# Tuning a minibinder against an SRPBCC family protein

The target is an SRPBCC family protein from Bacillaceae.

Target sequence: MFSGEFTYETTIHDKKEDVWEFFLYTSNLEKLSGFPKVKVVDGERTEEGETIQLQIKGGLVSPVWKARITEVNEGNYFIDKGEKLPFPFITWQHIHRFIEEDNMTIMKDEVAYTSWLPPAVVKTGLKQMFKDREKKIKTIFS

Starting minibinder sequence: HHHHKSKKETKKELEEDIEEQALVFIEFVIFIVRVMLKDAKEEGGDDEESNKKTLIKIIKTVIEMIDAFIRFLEDKIKELN

The two are predicted to dock like this:
């Protein structure tokens, strides 16, 4: 069992209000997934106390990822915590931060986890996932 | 309302979960290997020594992942006690 932290920063060429609104709706999470692809099976909005249930697509099985939105600070950040997670994750906390700079948005993803796999392996996978998401985000917000 | 699970039902559910997690594990290994190969290509290094270092790194990583999954299985077996 390993503990790790991971952060990723994406610069988005749009106003914070528009970026925030995009992330409020869970259907947009599907549009952001590159690899792995995800399908939202429950949960419509990012609201404090609500759960979001995803299926991880792209393989022979579609494992469930269930998270609860534990905190929302309107326009600034929201936090989710894993309630049901597939291998390799045991615990998961994800802070989504939005910072406005010069008519742009700096989005910071701050992840804390525990895992069966060493942090070096987990970071390899997370870095790729967020790079793919960044590419999708930049396509949507051109 | 609590539902009461027999030891037989708990064991069957554990076996089904293990089977699903084994498939997740295999797919995750494939994913990590693909990423490591992609990262190595992007760093350049086209000589024989660079390719050998990449292969050794991948093999060591896969061994670590297998070892971690074995420990996961050992923990799941203990839940049957």

Every structure and every effect reported here rests on a computed prediction of the interface, not on measurement.

## Step 1: Phe31→Ile/Arg71→Pro

Does the binder's Phe31→Ile/Arg71→Pro variant weaken or strengthen its predicted association with the target?

Result: It weakens it greatly.

Phe31, in the binder's first helix, lies against target Phe35, Gly125 and Gln128, whereas isoleucine reaches only Phe35. In the second helix, Pro71 makes fuller contact with target Trp116 than arginine does, but binder Asp75 loses that residue. Binder Glu27 also loses its hydrogen bond to the backbone of target Leu60. Both the missing ring and proline's tendency to disrupt helices could contribute. The starting sequence remains the working design.

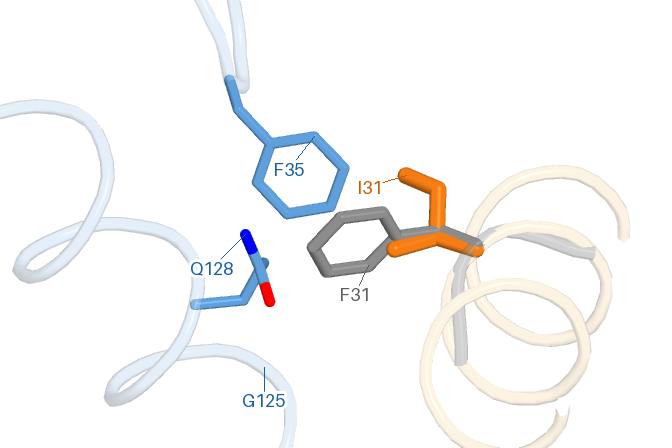
Phe31→Ile, with the old side chain in gray, the new one in orange, and target Phe35, Gly125 and Gln128 in blue. Here and below, any dashes link polar atoms that lie close in one sampled model; only those that persist from model to model count as bonds in the text.

## Step 2: Gln21→Arg/Phe31→Met

Is Gln21→Arg/Phe31→Met predicted to make this a better or a worse binder?

Result: A far worse binder.

Gln21, in the first helix, forms a hydrogen bond to the backbone of target Phe87, while arginine finds no lasting partner. Met31 keeps target Phe35 and Gly125 but misses Gln128. Binder Glu27 gains a contact with target Leu60, apparently too little to offset losses at two separate sites. Neither substitution is kept.

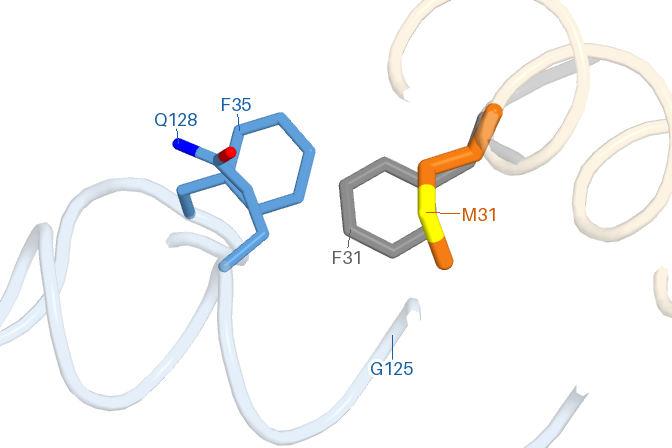
Phe31→Met beside target Phe35, Gly125 and Gln128.

## Step 3: Phe25→Val/Ala68→Met

Does Phe25→Val/Ala68→Met retain, exceed or fall short of the working design's predicted binding?

Result: It falls short.

Val25 still meets target Phe87 from the first helix. In the second, Met68 adds target Phe2 and Trp116 to alanine's contact with Leu117, but its neighbor Phe69 loses target Phe87. A smaller side chain at 25 and a bulkier one at 68 may loosen the fit around that ring. The pair is dropped.

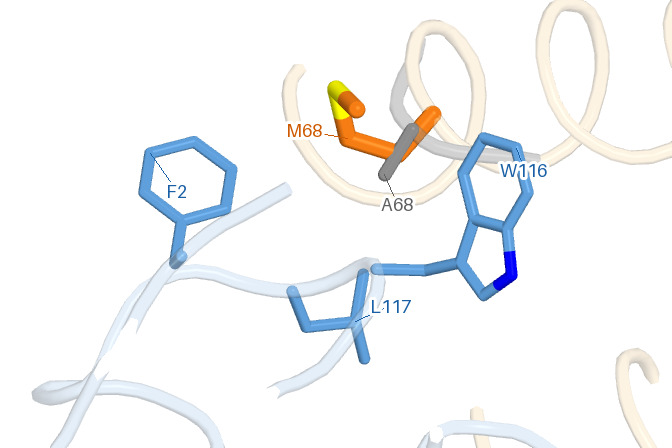
Ala68→Met with target Phe2, Trp116 and Leu117.

## Step 4: Phe31→Leu/Arg71→Glu

Does Phe31→Leu/Arg71→Glu weaken or strengthen the modelled association?

Result: It weakens it.

Leu31, like isoleucine, holds target Phe35 and lets go of Gly125 and Gln128. Glu71 settles against target Trp116, and binder Glu20 against target Pro63. With no proline involved this time, the case grows that a flat phenyl ring spans this site better than an aliphatic side chain. The working design stands.

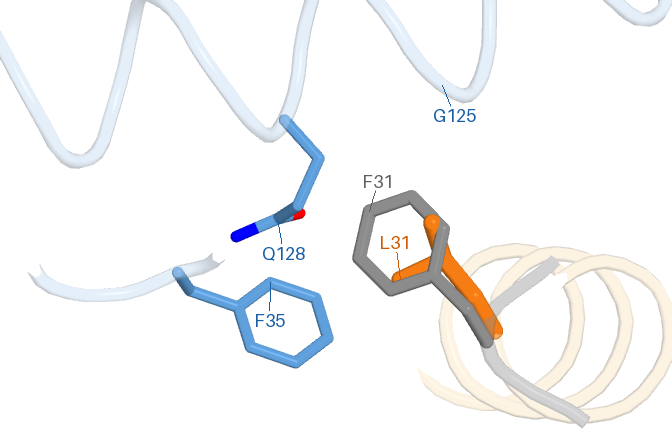
Phe31→Leu alongside target Phe35, Gly125 and Gln128.

## Step 5: Lys38→Ser/Asp75→Ile

Should we expect a better or a worse binder from Lys38→Ser/Asp75→Ile?

Result: Neither; predicted binding stays comparable.

Lys38, in the first helix, only grazes target Gln128, so serine has little to lose. In the second helix, Ile75 rests against target Trp116 as aspartate does, suggesting that this contact needs no charge. Binder Glu20 gains target Pro63, while binder Ala68 loses target Leu117. Neither substitution carries forward.

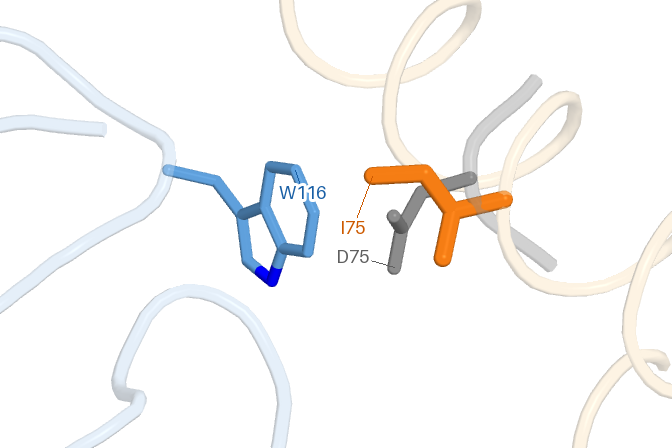
Asp75→Ile next to target Trp116.

## Step 6: Ile32→Gln/Asp39→Leu

Does Ile32→Gln/Asp39→Leu match, exceed or fall short of the working design's computed binding?

Result: It falls far short.

Both positions are in the first helix. Gln32 keeps isoleucine's partners, target Val121 and Thr124, position 39 has no stable contact either way, and binder Glu20 gains target Pro63. The contacts therefore don't explain the drop. One possibility is the cost of burying a polar amide where a hydrocarbon used to sit. The pair is discarded.

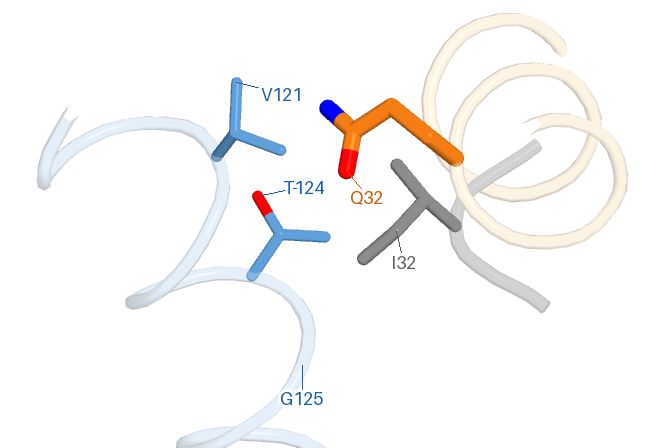
Ile32→Gln with target Val121, Thr124 and Gly125.

## Step 7: Glu27→Asp/Phe72→Tyr

Does Glu27→Asp/Phe72→Tyr weaken or strengthen the predicted association?

Result: It strengthens it.

Glu27, in the first helix, touches target Gly59 and hydrogen-bonds to the backbone of Leu60. Aspartate, one carbon shorter, lies against both and bonds to the backbones of target Leu60 and Val61. Binder Ile26 now meets Leu60 too. In the second helix, Tyr72 keeps phenylalanine's contacts with target Phe87 and Trp116.

The shorter acid plausibly fits the target loop more closely, although tyrosine's contribution cannot be separated out. Both substitutions enter the working design.

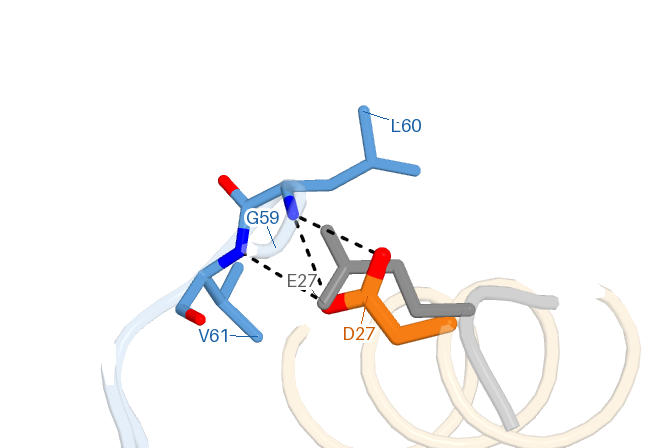
Glu27→Asp beside target Gly59, Leu60 and Val61.

## Step 8: Glu20→Leu/Asp75→His

Does Glu20→Leu/Asp75→His give a better or a worse binder in the prediction?

Result: Neither; it is about level with the working design.

Glu20, in the first helix, only brushes target Val61 and Pro63, while leucine makes a firmer, nonpolar contact with Val61. His75 takes over aspartate's place against target Trp116. The added contact brings no clear benefit in this pairing, and the working design is unchanged.

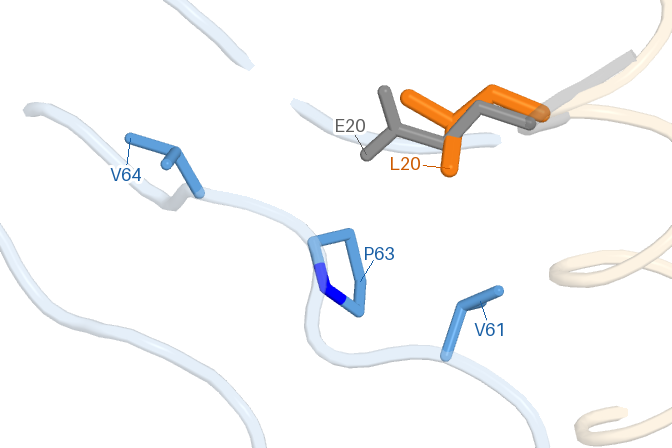
Glu20→Leu with target Val61, Pro63 and Val64.

## Step 9: Phe28→Asp/Glu64→Ala

Does Phe28→Asp/Glu64→Ala retain, exceed or fall short of the working design's modelled binding?

Result: It retains it.

Phe28, in the first helix, sits against target Pro88 and Leu117, whereas aspartate merely skims Phe87 and Pro88. In the second helix, Ala64 gives up glutamate's faint contact with target Pro118 and Val121. The contacts don't explain why losing a ring costs so little. Phe28 may be dispensable, or removing Glu64 may compensate. The pair is not adopted.

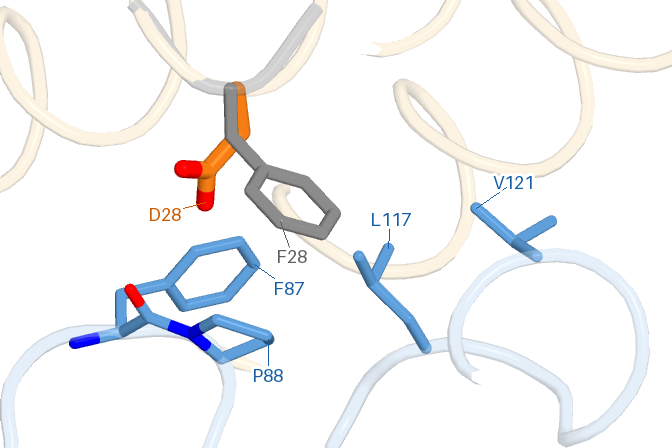
Phe28→Asp among target Phe87, Pro88, Leu117 and Val121.

## Step 10: Glu43→Asp/Asp75→Phe

Is Glu43→Asp/Asp75→Phe expected to weaken or strengthen the association?

Result: It does neither.

Position 43, in the first helix, makes no persistent target contact with either acid. Phe75 meets target Trp116, just as aspartate, isoleucine and histidine do. An aromatic ring beside that tryptophan seems to offer no automatic advantage. The working design stays as it is.

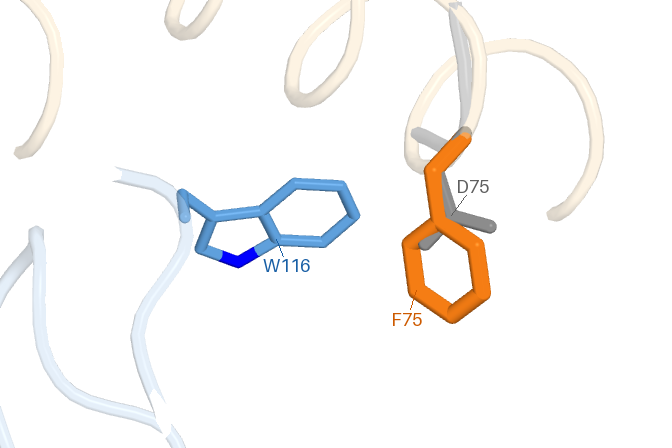
Asp75→Phe next to target Trp116.

## Step 11: Val24→Ala/Tyr72→Trp

Is Val24→Ala/Tyr72→Trp predicted to yield a better or a worse binder?

Result: A worse binder.

Val24, in the first helix, bridges target Pro63 and Phe87, but alanine reaches only Pro63. Trp72 keeps tyrosine's partners, target Phe87 and Trp116. The broken hydrophobic bridge is a likely cause, though the larger ring at 72 could also fit less well. Both substitutions are left behind.

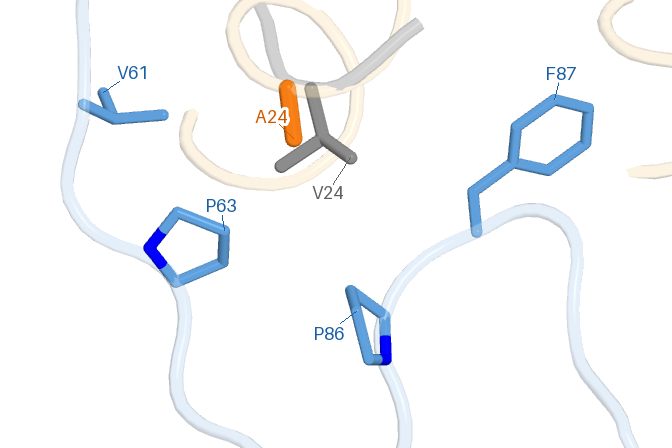
Val24→Ala with target Val61, Pro63, Pro86 and Phe87.

## Step 12: Phe31→Trp/Phe69→Arg

Does Phe31→Trp/Phe69→Arg keep, exceed or fall short of the working design's predicted binding?

Result: It falls short by a wide margin.

Trp31 holds target Phe35 and Gly125 but trades Gln128 for Pro36. Arg69, in the second helix, puts a charged side chain against target Phe87 in place of a ring.

The whole binder shifts. Its Val24, Phe28 and Arg34 gain target Val61, Phe87 and Phe35, respectively. Meanwhile its Gln21 loses the hydrogen bond to target Phe87, and its Ile26 and Ile32 lose target Leu60 and Thr124. Either the bulk or the charge could drive the move, and neither substitution is kept.

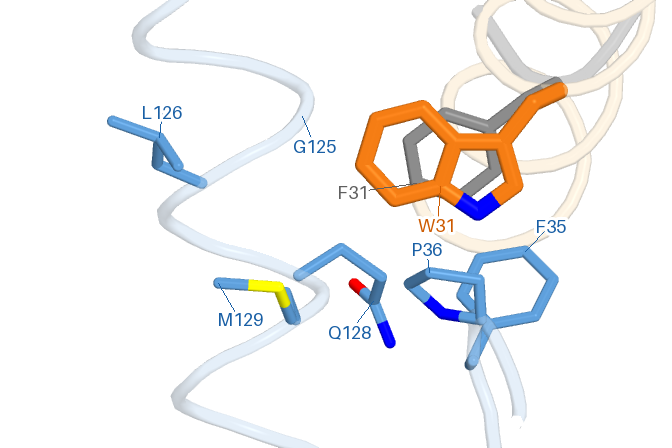
Phe31→Trp among target Phe35, Pro36, Gly125, Leu126, Gln128 and Met129.

## Step 13: Met65→Lys/Tyr72→Phe

Does Met65→Lys/Tyr72→Phe weaken or strengthen the computed association?

Result: It weakens it severely.

The binder can no longer be placed reliably on the target, so there are no new contacts to read. In the working design, Met65 in the second helix nestles against target Leu117 and Val121. Because Phe72 is already accommodated in the starting design, suspicion falls mainly on bringing lysine's charge to this nonpolar patch. The pair is dropped.

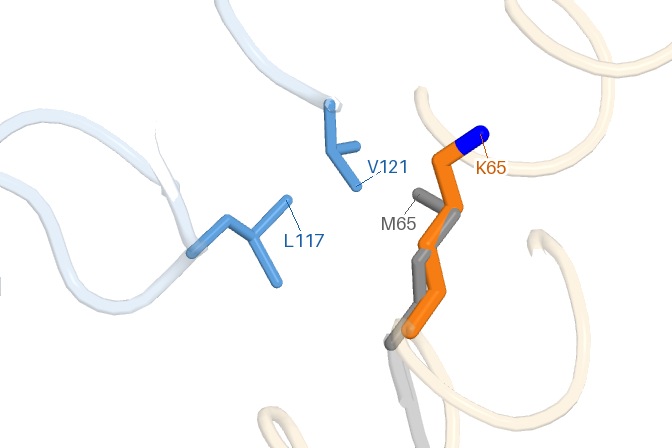
Met65→Lys with target Leu117 and Val121.

## Step 14: Glu20→Leu/Ala68→Gly

Should we expect Glu20→Leu/Ala68→Gly to make this a better or a worse binder?

Result: A better binder, by prediction.

Leu20 again turns a glancing contact with target Val61 into a firm one. Gly68 gives up alanine's hold on target Leu117 and only brushes it, Phe87 and Trp116.

Since Leu20 brings no gain alongside His75 in step 8, glycine or the combination may matter here. Less bulk at 68 could ease the fit, consistent with the setback involving Met68, but the contacts don't establish this. Both substitutions join the working design.

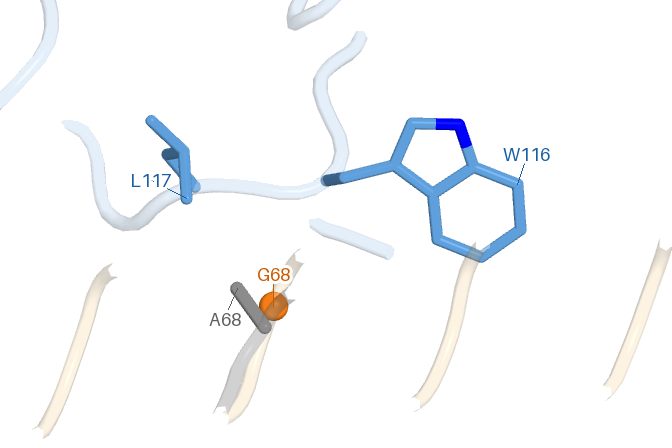
Ala68→Gly beside target Trp116 and Leu117.

## Step 15: Val24→Met/Asp75→Tyr

Does Val24→Met/Asp75→Tyr retain, exceed or fall short of the working design's expected binding?

Result: It falls far short.

Met24 keeps target Pro63 and adds Val61 and Pro86, but loses Phe87. Tyr75 stays against target Trp116. Position 75 has tolerated varied side chains, so methionine is the likelier cause. Both a smaller and a longer residue at 24 lose target Phe87, suggesting that valine's compact, branched shape suits the gap. The working design stands.

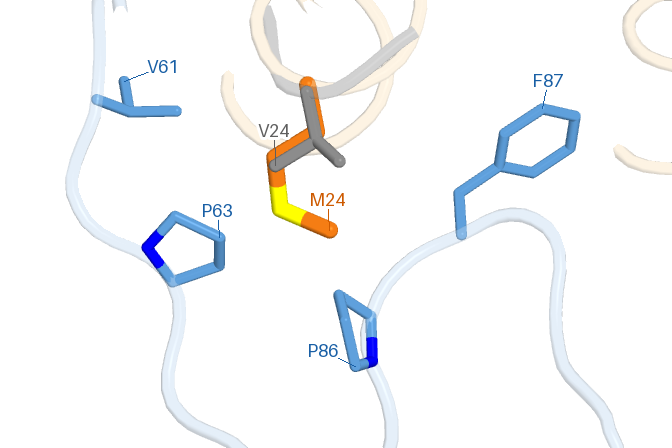
Val24→Met with target Val61, Pro63, Pro86 and Phe87.

## Step 16: Leu23→Glu/Phe25→Leu

Does Leu23→Glu/Phe25→Leu weaken or strengthen the modelled association?

Result: It weakens it.

These first-helix positions keep their respective partners, target Val61 and Phe87. Binder Leu20, Gln21 and Asp27 gain contacts with target Pro63, Phe87 and Gly58, in that order, while binder Ile32 loses target Val121. Chemistry may outweigh those gains: glutamate is a poor match for valine, and leucine, like valine in step 3, offers target Phe87 no aromatic partner. Neither substitution is kept.

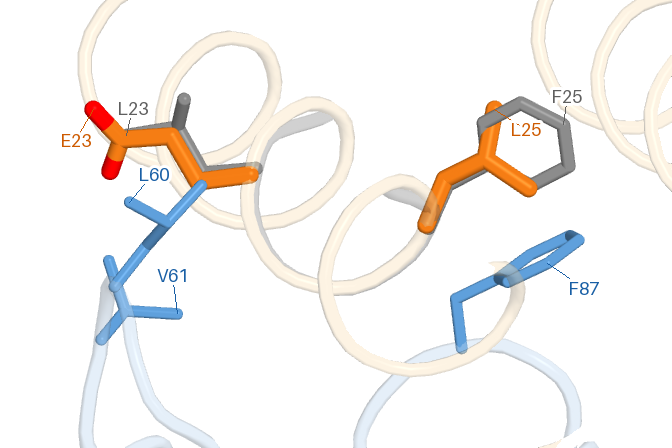
Leu23→Glu/Phe25→Leu alongside target Leu60, Val61 and Phe87.

## Step 17: Ser50→Gly/Glu79→Ala

Is Ser50→Gly/Glu79→Ala predicted to produce a better or a worse binder?

Result: Neither; it stays comparable.

Both positions lie in the second helix, and neither engages the target consistently before or after, which probably explains the indifference. Binder Thr61 picks up target Val121 without evident benefit. The pair is not carried forward.

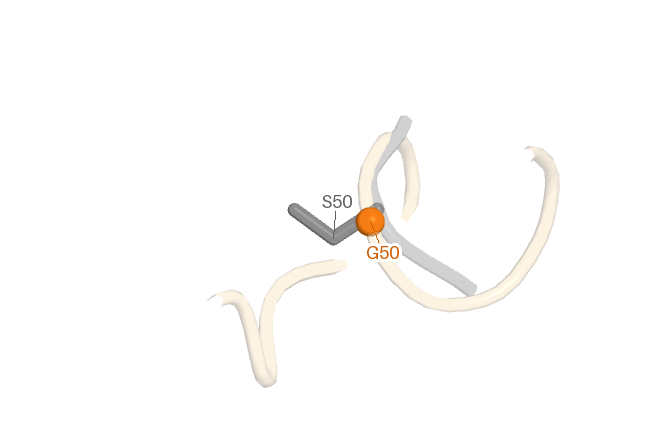
Ser50→Gly, with no target residue near enough to be drawn.

## Step 18: Gln21→Phe/Phe28→Ile

Does Gln21→Phe/Phe28→Ile retain, exceed or fall short of the working design's computed binding?

Result: It retains it.

Phe21 exchanges glutamine's hydrogen bond for nonpolar contact with target Pro86 and Phe87. Ile28 keeps target Pro88 and swaps Leu117 for Phe87. The new packing may make up for the lost bond, something Arg21 does not offer in step 2. The working design is unchanged.

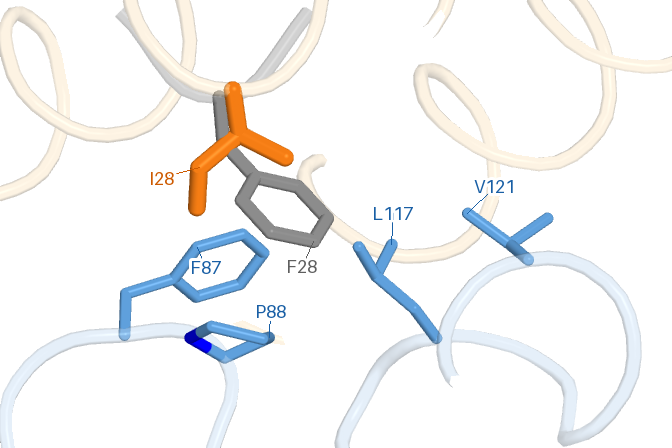
Phe28→Ile among target Phe87, Pro88, Leu117 and Val121.

## The best design

The best design overall comes from step 14 and carries Glu20→Leu/Glu27→Asp/Ala68→Gly/Phe72→Tyr. It is predicted to bind better than the start, and its interface is modelled with confidence.

Final sequence: HHHHKSKKETKKELEEDIELQALVFIDFVIFIVRVMLKDAKEEGGDDEESNKKTLIKIIKTVIEMIDGFIRYLEDKIKELN

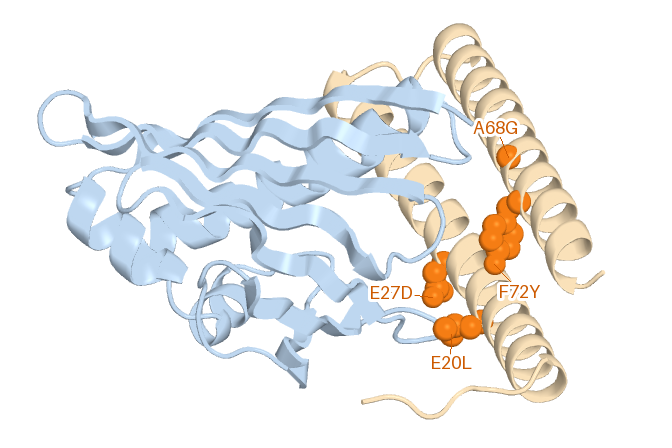
The final complex, with the target in pale blue, the binder in pale orange, and side chains that differ from the start as orange spheres.

## What this target wants from a binder

The predictions favor a largely hydrophobic face with well-placed hydrogen bonds to the target's loop backbones. Because the substitutions come in pairs, preferences at single positions are inferences.

On the binder's first helix, they favor phenylalanine at 31 to span target Phe35, Gly125 and Gln128, and valine at 24 between target Pro63 and Phe87. They also favor an aromatic ring at 25 beside target Phe87, and nonpolar residues at 23 and 32 against target Val61 and Val121. A short acid at 27 bonds to the backbone of target Leu60 and Val61, and leucine at 20 may help nearby.

On the second helix, they favor methionine at 65 against target Leu117 and Val121, little bulk at 68, and phenylalanine at 69 with tyrosine at 72 around target Phe87 and Trp116.

Binder positions 28 and 75 look permissive, and 21 seems to accept either glutamine's hydrogen bond or phenylalanine's packing. The changes to avoid are reshaping 24 or 31, placing polar or charged groups at 23, 32, 65 or 69, and probably putting proline within a contacting helix.